# A nanobody against a Bacillaceae antibiotic biosynthesis monooxygenase

Target sequence: MITINAIIKAKQGQEQALFEEMKKAVEPSQSEEGCMEYTLHRSLDDEGTFVFYETWKDETALKAHIESDHYQAYRKATADLTDSRTVHKLQKV

Starting nanobody sequence: DVQLQASGGGSVQAGGSLRLSCVASQNVSSFLIIGWYRQVPGSQRERVALIFRDVTDYAGSVEGRFTISRDNAKNSIYLQMNNLKPEDSAVYYCRAEGFNIYWGQGTQVTVSS

Modelled complex:
């Protein structure tokens, strides 16, 4: 079981656009066989910071997600909207 | 951590050419998106050219004049800039995206009329 925290900060002025594109990835990702959780969070302290909180069954499920059409579409659509991405790949202890 | 080292900037007259290089500290084939951005003082960085998988995408202002390419054996990406114009003057940054976004330190391009 693999936990992902993807912390994504919008370029100045692109906060709403980034949010809208990230929202599009939620439902398709939740529908993947190996997806145990996939939720979008908005920072209460920073208008332009968003977080995907994800749980995947195993590495095979995570790889299938990264290779999916909806993941790649979301990454392409957000490339020009995103100032930074910080992703933590975690194991529950 | 990924390090990106950009080089190849300089001064050139309008109509001239330059080739930018960016060397990555890891295999460039491992990134989902690689590309070049540029910035003039007082503005945000703007996209110049990207490679997404095997598909290239160019800003309209440079299409037909600039070519992005990569050499996986050298862990490098390149920007060939032809028919340069004064408005192409900027600091050019390479950018690589996997799980994280990585930026190079930029290289200055100056085009004089």
């Amino acid at each position: 079981m693999i936990t992902i925290n993807a912390i994504i900060k919008a370029k100045q002025g692109q906060e709403q656009a980034l949010f809208e594109e990230m929202k599009k990835a939620v439902e398709p990702s939740q529908s993947e066989e190996g997806c145990m959780e996939y939720t979008l969070h908005r920072s209460l302290d920073d208008e332009g910071t968003f977080v995907f909180y994800e749980t995947w069954k195993d590495e095979t499920a995570l790889k299938a997600h990264i290779e999916s059409d909806h993941y790649q579409a979301y990454r392409k659509a957000t490339a020009d909207l995103t100032d930074s991405r910080t992703v933590h790949k975690l194991q529950k202890v | 951590d990924v390090q990106l080292q950009a080089s190849g900037g300089g001064s050139v007259q309008a109509g001239g050419s330059l080739r930018l290089s960016c060397v990555a500290s890891q295999n460039v084939s491992s990134f989902l998106i690689i590309g070049w951005y540029r910035q003039v003082p007082g503005s945000q960085r703007e996209r110049v050219a990207l490679i997404f998988r095997d598909v290239t995408d160019y800003a309209g202002s440079v299409e037909g004049r600039f070519t992005i390419s990569r050499d996986n054996a050298k862990n490098s990406i390149y920007l060939q800039m032809n028919n340069l114009k004064p408005e192409d003057s900027a600091v050019y940054y390479c950018r690589a995206e996997g799980f994280n976004i990585y930026w190079g330190q930029g290289t200055q391009v100056t085009v004089s009329s």

The site on the monooxygenase comprised a helical face (Ile66, Gln72, Arg75, Lys76, Ala79), a loop containing Asp80, and a strand carrying Ser84, Arg85 and Val87. The binder's CDR1 and CDR2 loops lay against the helical face, CDR3 reached from there to the strand, and framework residues met Asp80 and nearby Gln12. Numbering is sequential along each chain rather than by an antibody scheme.

The structures and binding effects described here, however plausible, were computed and not measured. Each step mutated the template, meaning the best design so far, and was compared with it.

## CDR3 and CDR1 around the target's Arg75

The first step changed glutamate 97 to tryptophan, and the predicted verdict on binding was much worse. The binder's Glu97, in CDR3, had formed a salt bridge with the target's Arg75. Tryptophan could not supply that charge, and the variant had no reliable docked position.

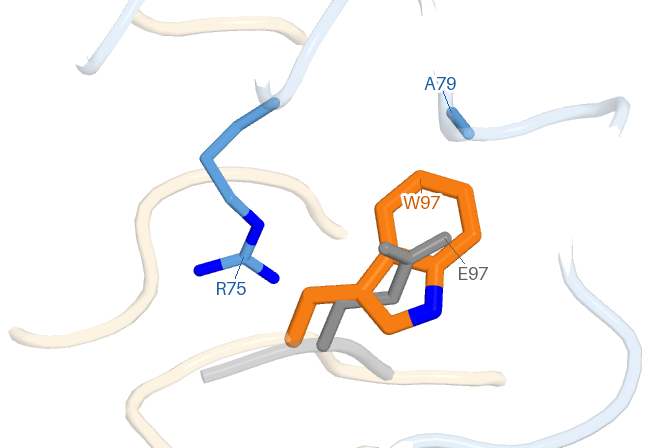
Glutamate 97 to tryptophan near the target's Arg75 and Ala79, with the old side chain gray, the new one orange and target residues blue. These views use one predicted model apiece and draw its polar contacts as dashes; only those that persist from model to model count as bonds in the text.

Where glutamate 97 was changed to arginine, predicted affinity fell sharply. This put a positive charge opposite the target's Arg75, and the complex was again uncertain. Together, the two substitutions suggested that the acidic partner mattered.

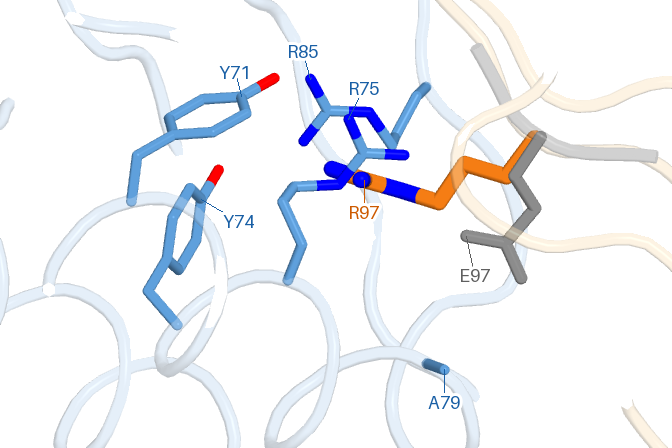
Glutamate 97 to arginine, overlaid on the template's pose, with the target's Tyr71, Arg75 and Arg85.

Following mutation of leucine 32 to tyrosine, the binder was predicted to bind more weakly. Leu32, in CDR1, had rested against the target's Arg75, whose long side chain offers a partly nonpolar surface. A larger ring may have fitted poorly there, although no dependable structure showed how.

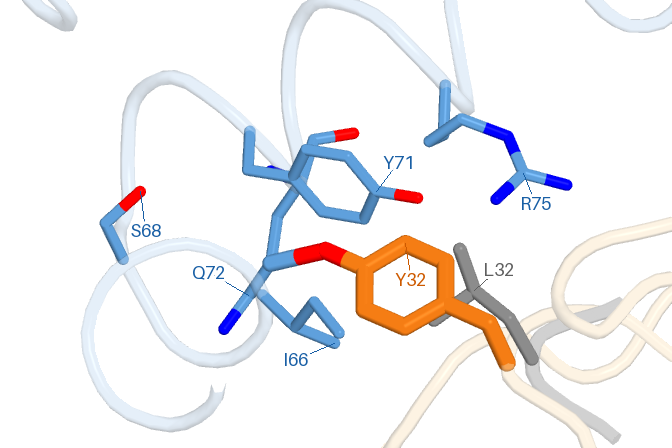
Leucine 32 to tyrosine beside the target's Tyr71, Gln72 and Arg75.

The arginine 95 to histidine variant bound worse in the prediction. Arg95, in CDR3, had hydrogen-bonded to the backbone of the target's Ala79. The variant could not be placed with confidence, and the shorter histidine may have been unable to span that distance.

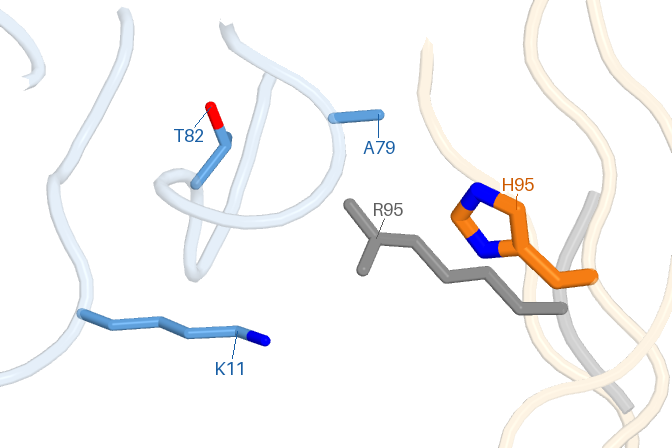
Arginine 95 to histidine with the target's Lys11, Ala79 and Thr82.

Engineered together into the template, leucine 32 to aspartate and phenylalanine 99 to leucine greatly loosened predicted binding. Leu32 had leaned on the target's Arg75, while Phe99, in CDR3, had covered Ile66 and Val87 and made a backbone hydrogen bond to Arg85. The new arrangement was unresolved, and this step alone could not apportion the loss.

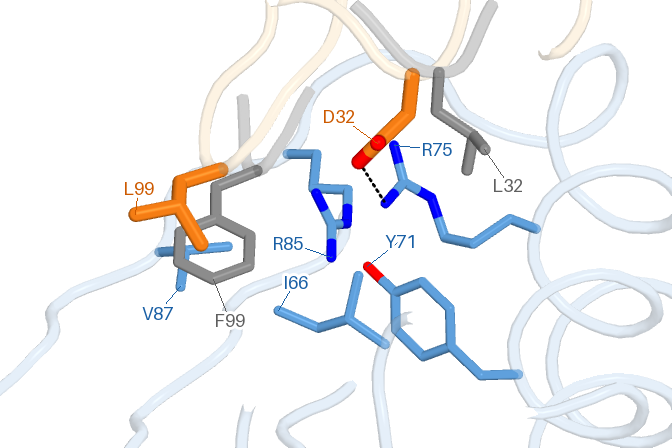
Leucine 32 to aspartate and phenylalanine 99 to leucine among the target's Ile66, Arg75, Arg85 and Val87.

For leucine 32 to lysine, the computed verdict was far weaker binding. No trustworthy complex emerged. Lysine replaced a nonpolar neighbour of the target's Arg75 with a like charge, making repulsion a plausible cause.

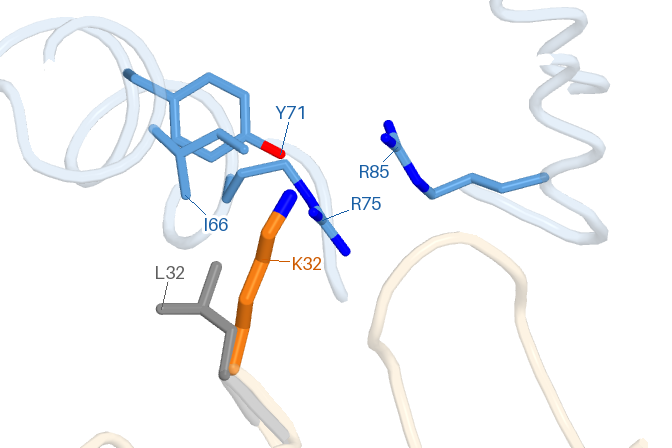
Leucine 32 to lysine, overlaid on the template's pose, near the target's Tyr71, Arg75 and Arg85.

## CDR2 and the tip of CDR3

Where leucine 32 to phenylalanine was combined with phenylalanine 52 to tyrosine, predicted affinity slipped. The original residues had packed against the target's helix, Leu32 at Arg75 and Phe52 (CDR2) at Gln72 and Lys76. Both replacements added bulk, but the docking was uncertain and their effects were inseparable. Every variant at position 32, aromatic or charged, had now fared worse than the template with leucine.

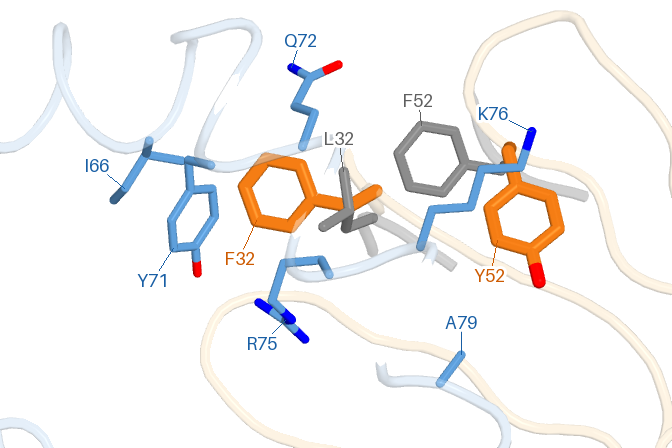
Leucine 32 to phenylalanine and phenylalanine 52 to tyrosine with the target's Gln72, Arg75 and Lys76.

Following mutation of phenylalanine 52 to glutamate and arginine 53 to tryptophan, modelled binding was much weaker. The pair removed both the ring lying on the target's Gln72 and Lys76 and the CDR2 arginine that hydrogen-bonded to Gln72. Either loss could have explained the lack of a well-defined complex.

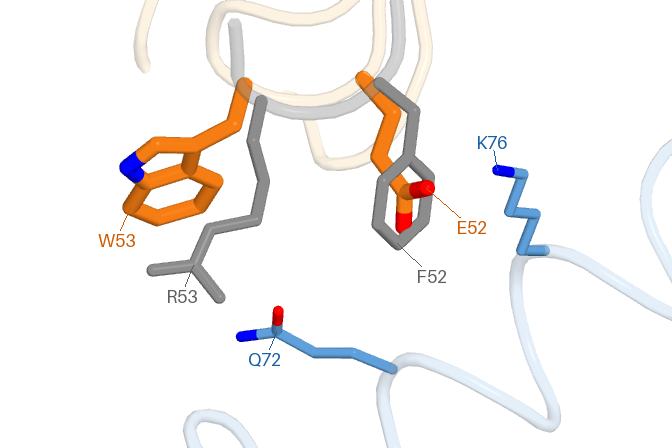
Phenylalanine 52 to glutamate and arginine 53 to tryptophan, overlaid on the template's pose, beside the target's Gln72 and Lys76.

The phenylalanine 99 to valine variant was predicted to bind far worse. Valine is hydrophobic but short and branched close to the backbone, so it may have failed to reach the target's Ile66 and Val87. Its actual placement remained unclear.

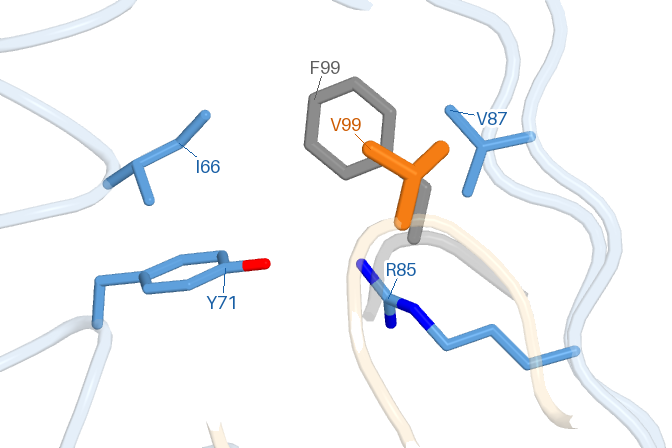
Phenylalanine 99 to valine facing the target's Ile66, Tyr71, Arg85 and Val87.

Introduced into the template, glycine 98 to isoleucine loosened predicted binding. The backbone of Gly98, in CDR3, had hydrogen-bonded to the target's Arg75. A bulky, branched side chain may have disturbed the loop's shape, though no reliable model confirmed this. The starting design was still the template.

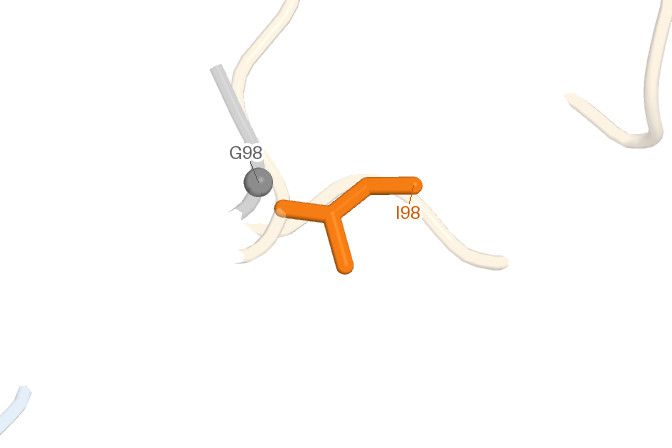
Glycine 98 to isoleucine, with no target residue close enough to be drawn.

For arginine 53 to lysine, the predicted verdict was improved binding. Like arginine, Lys53 packed against the target's Gln72 and hydrogen-bonded to it, as suits a long, flexible donor. Elsewhere, the backbone of the binder's Arg45 gained a hydrogen bond to the target's Lys11. The unchanged local contacts did not explain the gain. Lys53 was carried forward.

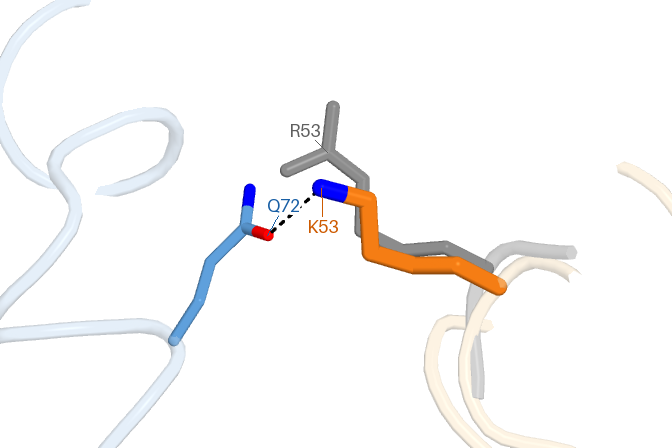
Arginine 53 to lysine beside the target's Gln72.

Where phenylalanine 99 to leucine was made alone on the new template, predicted affinity climbed. Leucine kept the packing on the target's Ile66 and Val87 and the backbone bond to Arg85. The binder also gained Leu32 packing on Gln72, a salt bridge from Glu46 to Lys11, and a bond between the backbones of Ile101 and Arg85.

Leucine perhaps retained the reach that valine lacked while settling more easily than a rigid ring. The result also pointed to Asp32 as the likely liability in the earlier pair, although the templates differed. Leu99 was kept.

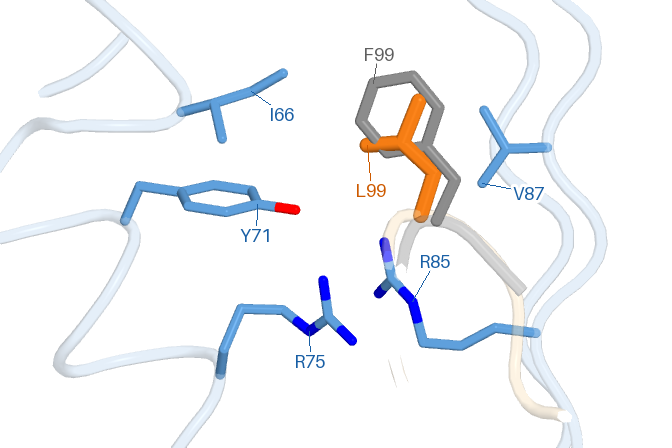
Phenylalanine 99 to leucine among the target's Ile66, Tyr71, Arg85 and Val87.

## The target's helix end and strand

Following mutation of valine 55 to aspartate and isoleucine 101 to threonine, the binder was predicted to bind much more strongly. Val55, in CDR2, had made no persistent contact, whereas Asp55 formed a salt bridge with the target's Lys76. In CDR3, Thr101 gave up isoleucine's packing on the target's Thr82 and Arg85 but stayed against Ser84. It kept the main-chain bond to Arg85 and added another hydrogen bond to that backbone, as a hydroxyl group allows.

The binder's Ile33 and Leu50 now touched the target's Ala79, and Phe52 met Arg75. Meanwhile, the Lys11 contacts and the packing of Leu32 on Gln72 disappeared. Both mutations offered plausible benefits, neither was tested alone, and both entered the template.

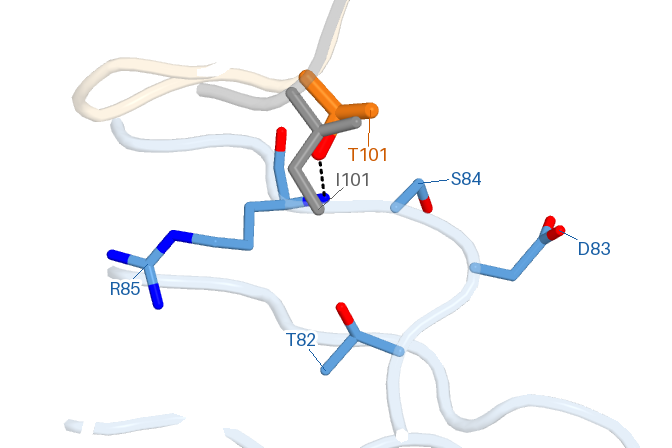
Isoleucine 101 to threonine along the target's Thr82, Asp83, Ser84 and Arg85.

The leucine 50 to phenylalanine variant had worse predicted binding. This CDR2 position still packed on the target's Ala79, but the binder's framework Tyr37 lost its hydrogen bond to Asp80. The larger ring probably disturbed that neighbouring pair, and leucine was retained.

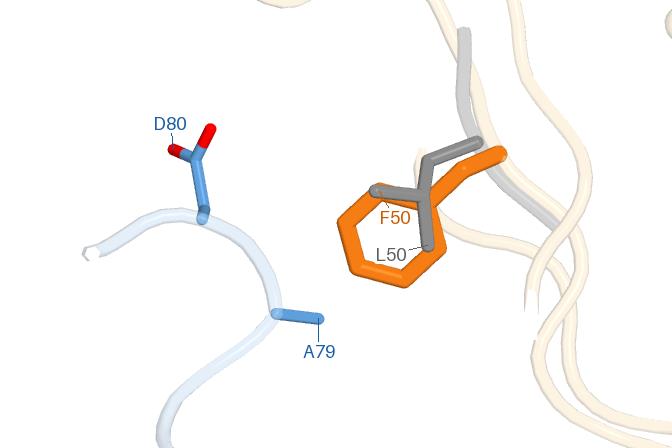
Leucine 50 to phenylalanine near the target's Ala79 and Asp80.

Engineered into the template, asparagine 100 to serine left predicted binding about the same. Both residues hydrogen-bonded from CDR3 to the backbone of the target's Val87, suggesting that either small polar side chain sufficed. The template kept asparagine.

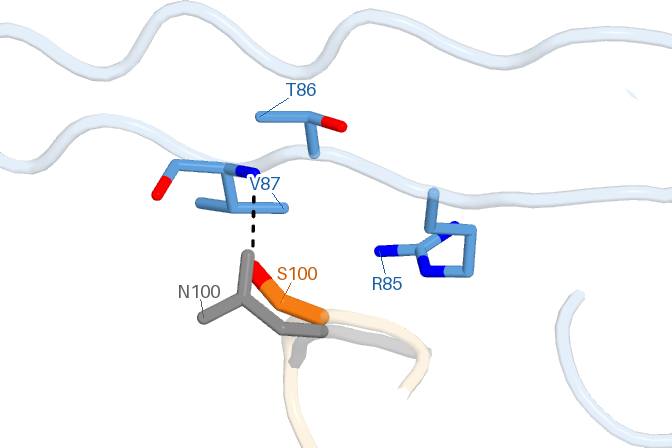
Asparagine 100 to serine beside the target's Arg85, Thr86 and Val87.

For glycine 98 to alanine, the computed verdict was steady binding. The backbone hydrogen bond to the target's Arg75 survived. The loop apparently tolerated a methyl group, though isoleucine had fared poorly on the starting template. Glycine was retained.

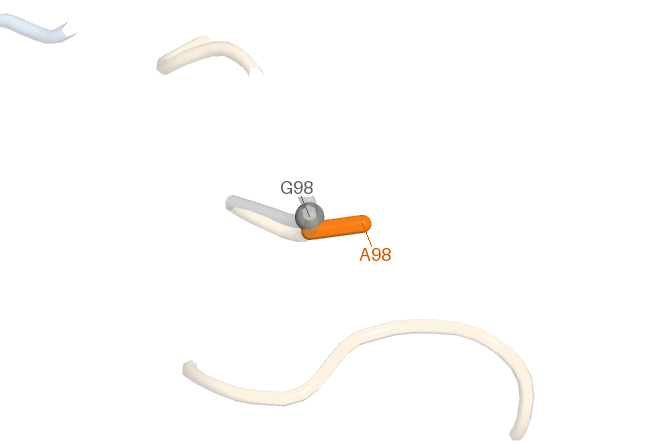
Glycine 98 to alanine, with no target residue near enough to appear.

## The whole interface

The best design carried Lys53, Asp55, Leu99 and Thr101. Its interface was confidently modelled, and its predicted binding was far better than that of the starting nanobody.

Final sequence: DVQLQASGGGSVQAGGSLRLSCVASQNVSSFLIIGWYRQVPGSQRERVALIFKDDTDYAGSVEGRFTISRDNAKNSIYLQMNNLKPEDSAVYYCRAEGLNTYWGQGTQVTVSS

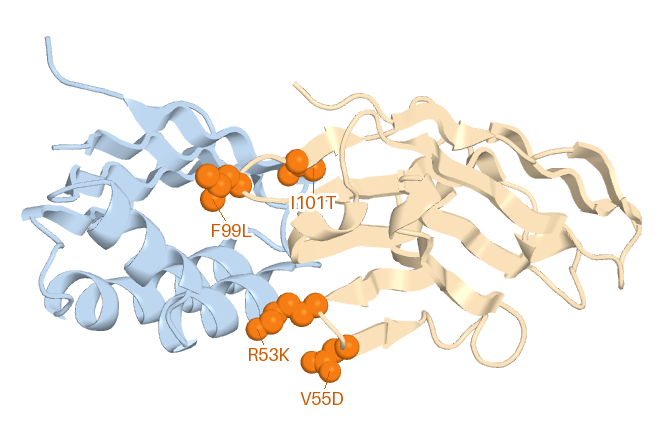
The final complex, with the target pale blue, the binder pale orange and the side chains that differ from the start as orange spheres.

Along the target's helix, the predictions favored acidic partners for basic residues: the binder's Glu97 for Arg75 and, on the evidence of a paired mutation, Asp55 for Lys76. Nonpolar packing accompanied them, with Leu32 on Arg75, Phe52 on Arg75 and Lys76, and Ile33 and Leu50 on Ala79. The binder's Arg95 bonded to the Ala79 backbone, and Tyr37 and Arg47 held Asp80. Lysine was preferred at binder position 53, although its Gln72 contact did not persist in the final model.

Along the target's strand, the predictions favored leucine at binder position 99 against Val87, with small polar residues bonding to the backbone: asparagine or serine at 100 and threonine at 101. Binder position 98 accepted glycine or alanine. The changes to avoid were loss of the acid at 97, charged or aromatic residues at 32, histidine at 95, valine at 99, and added bulk such as phenylalanine at 50 or isoleucine at 98.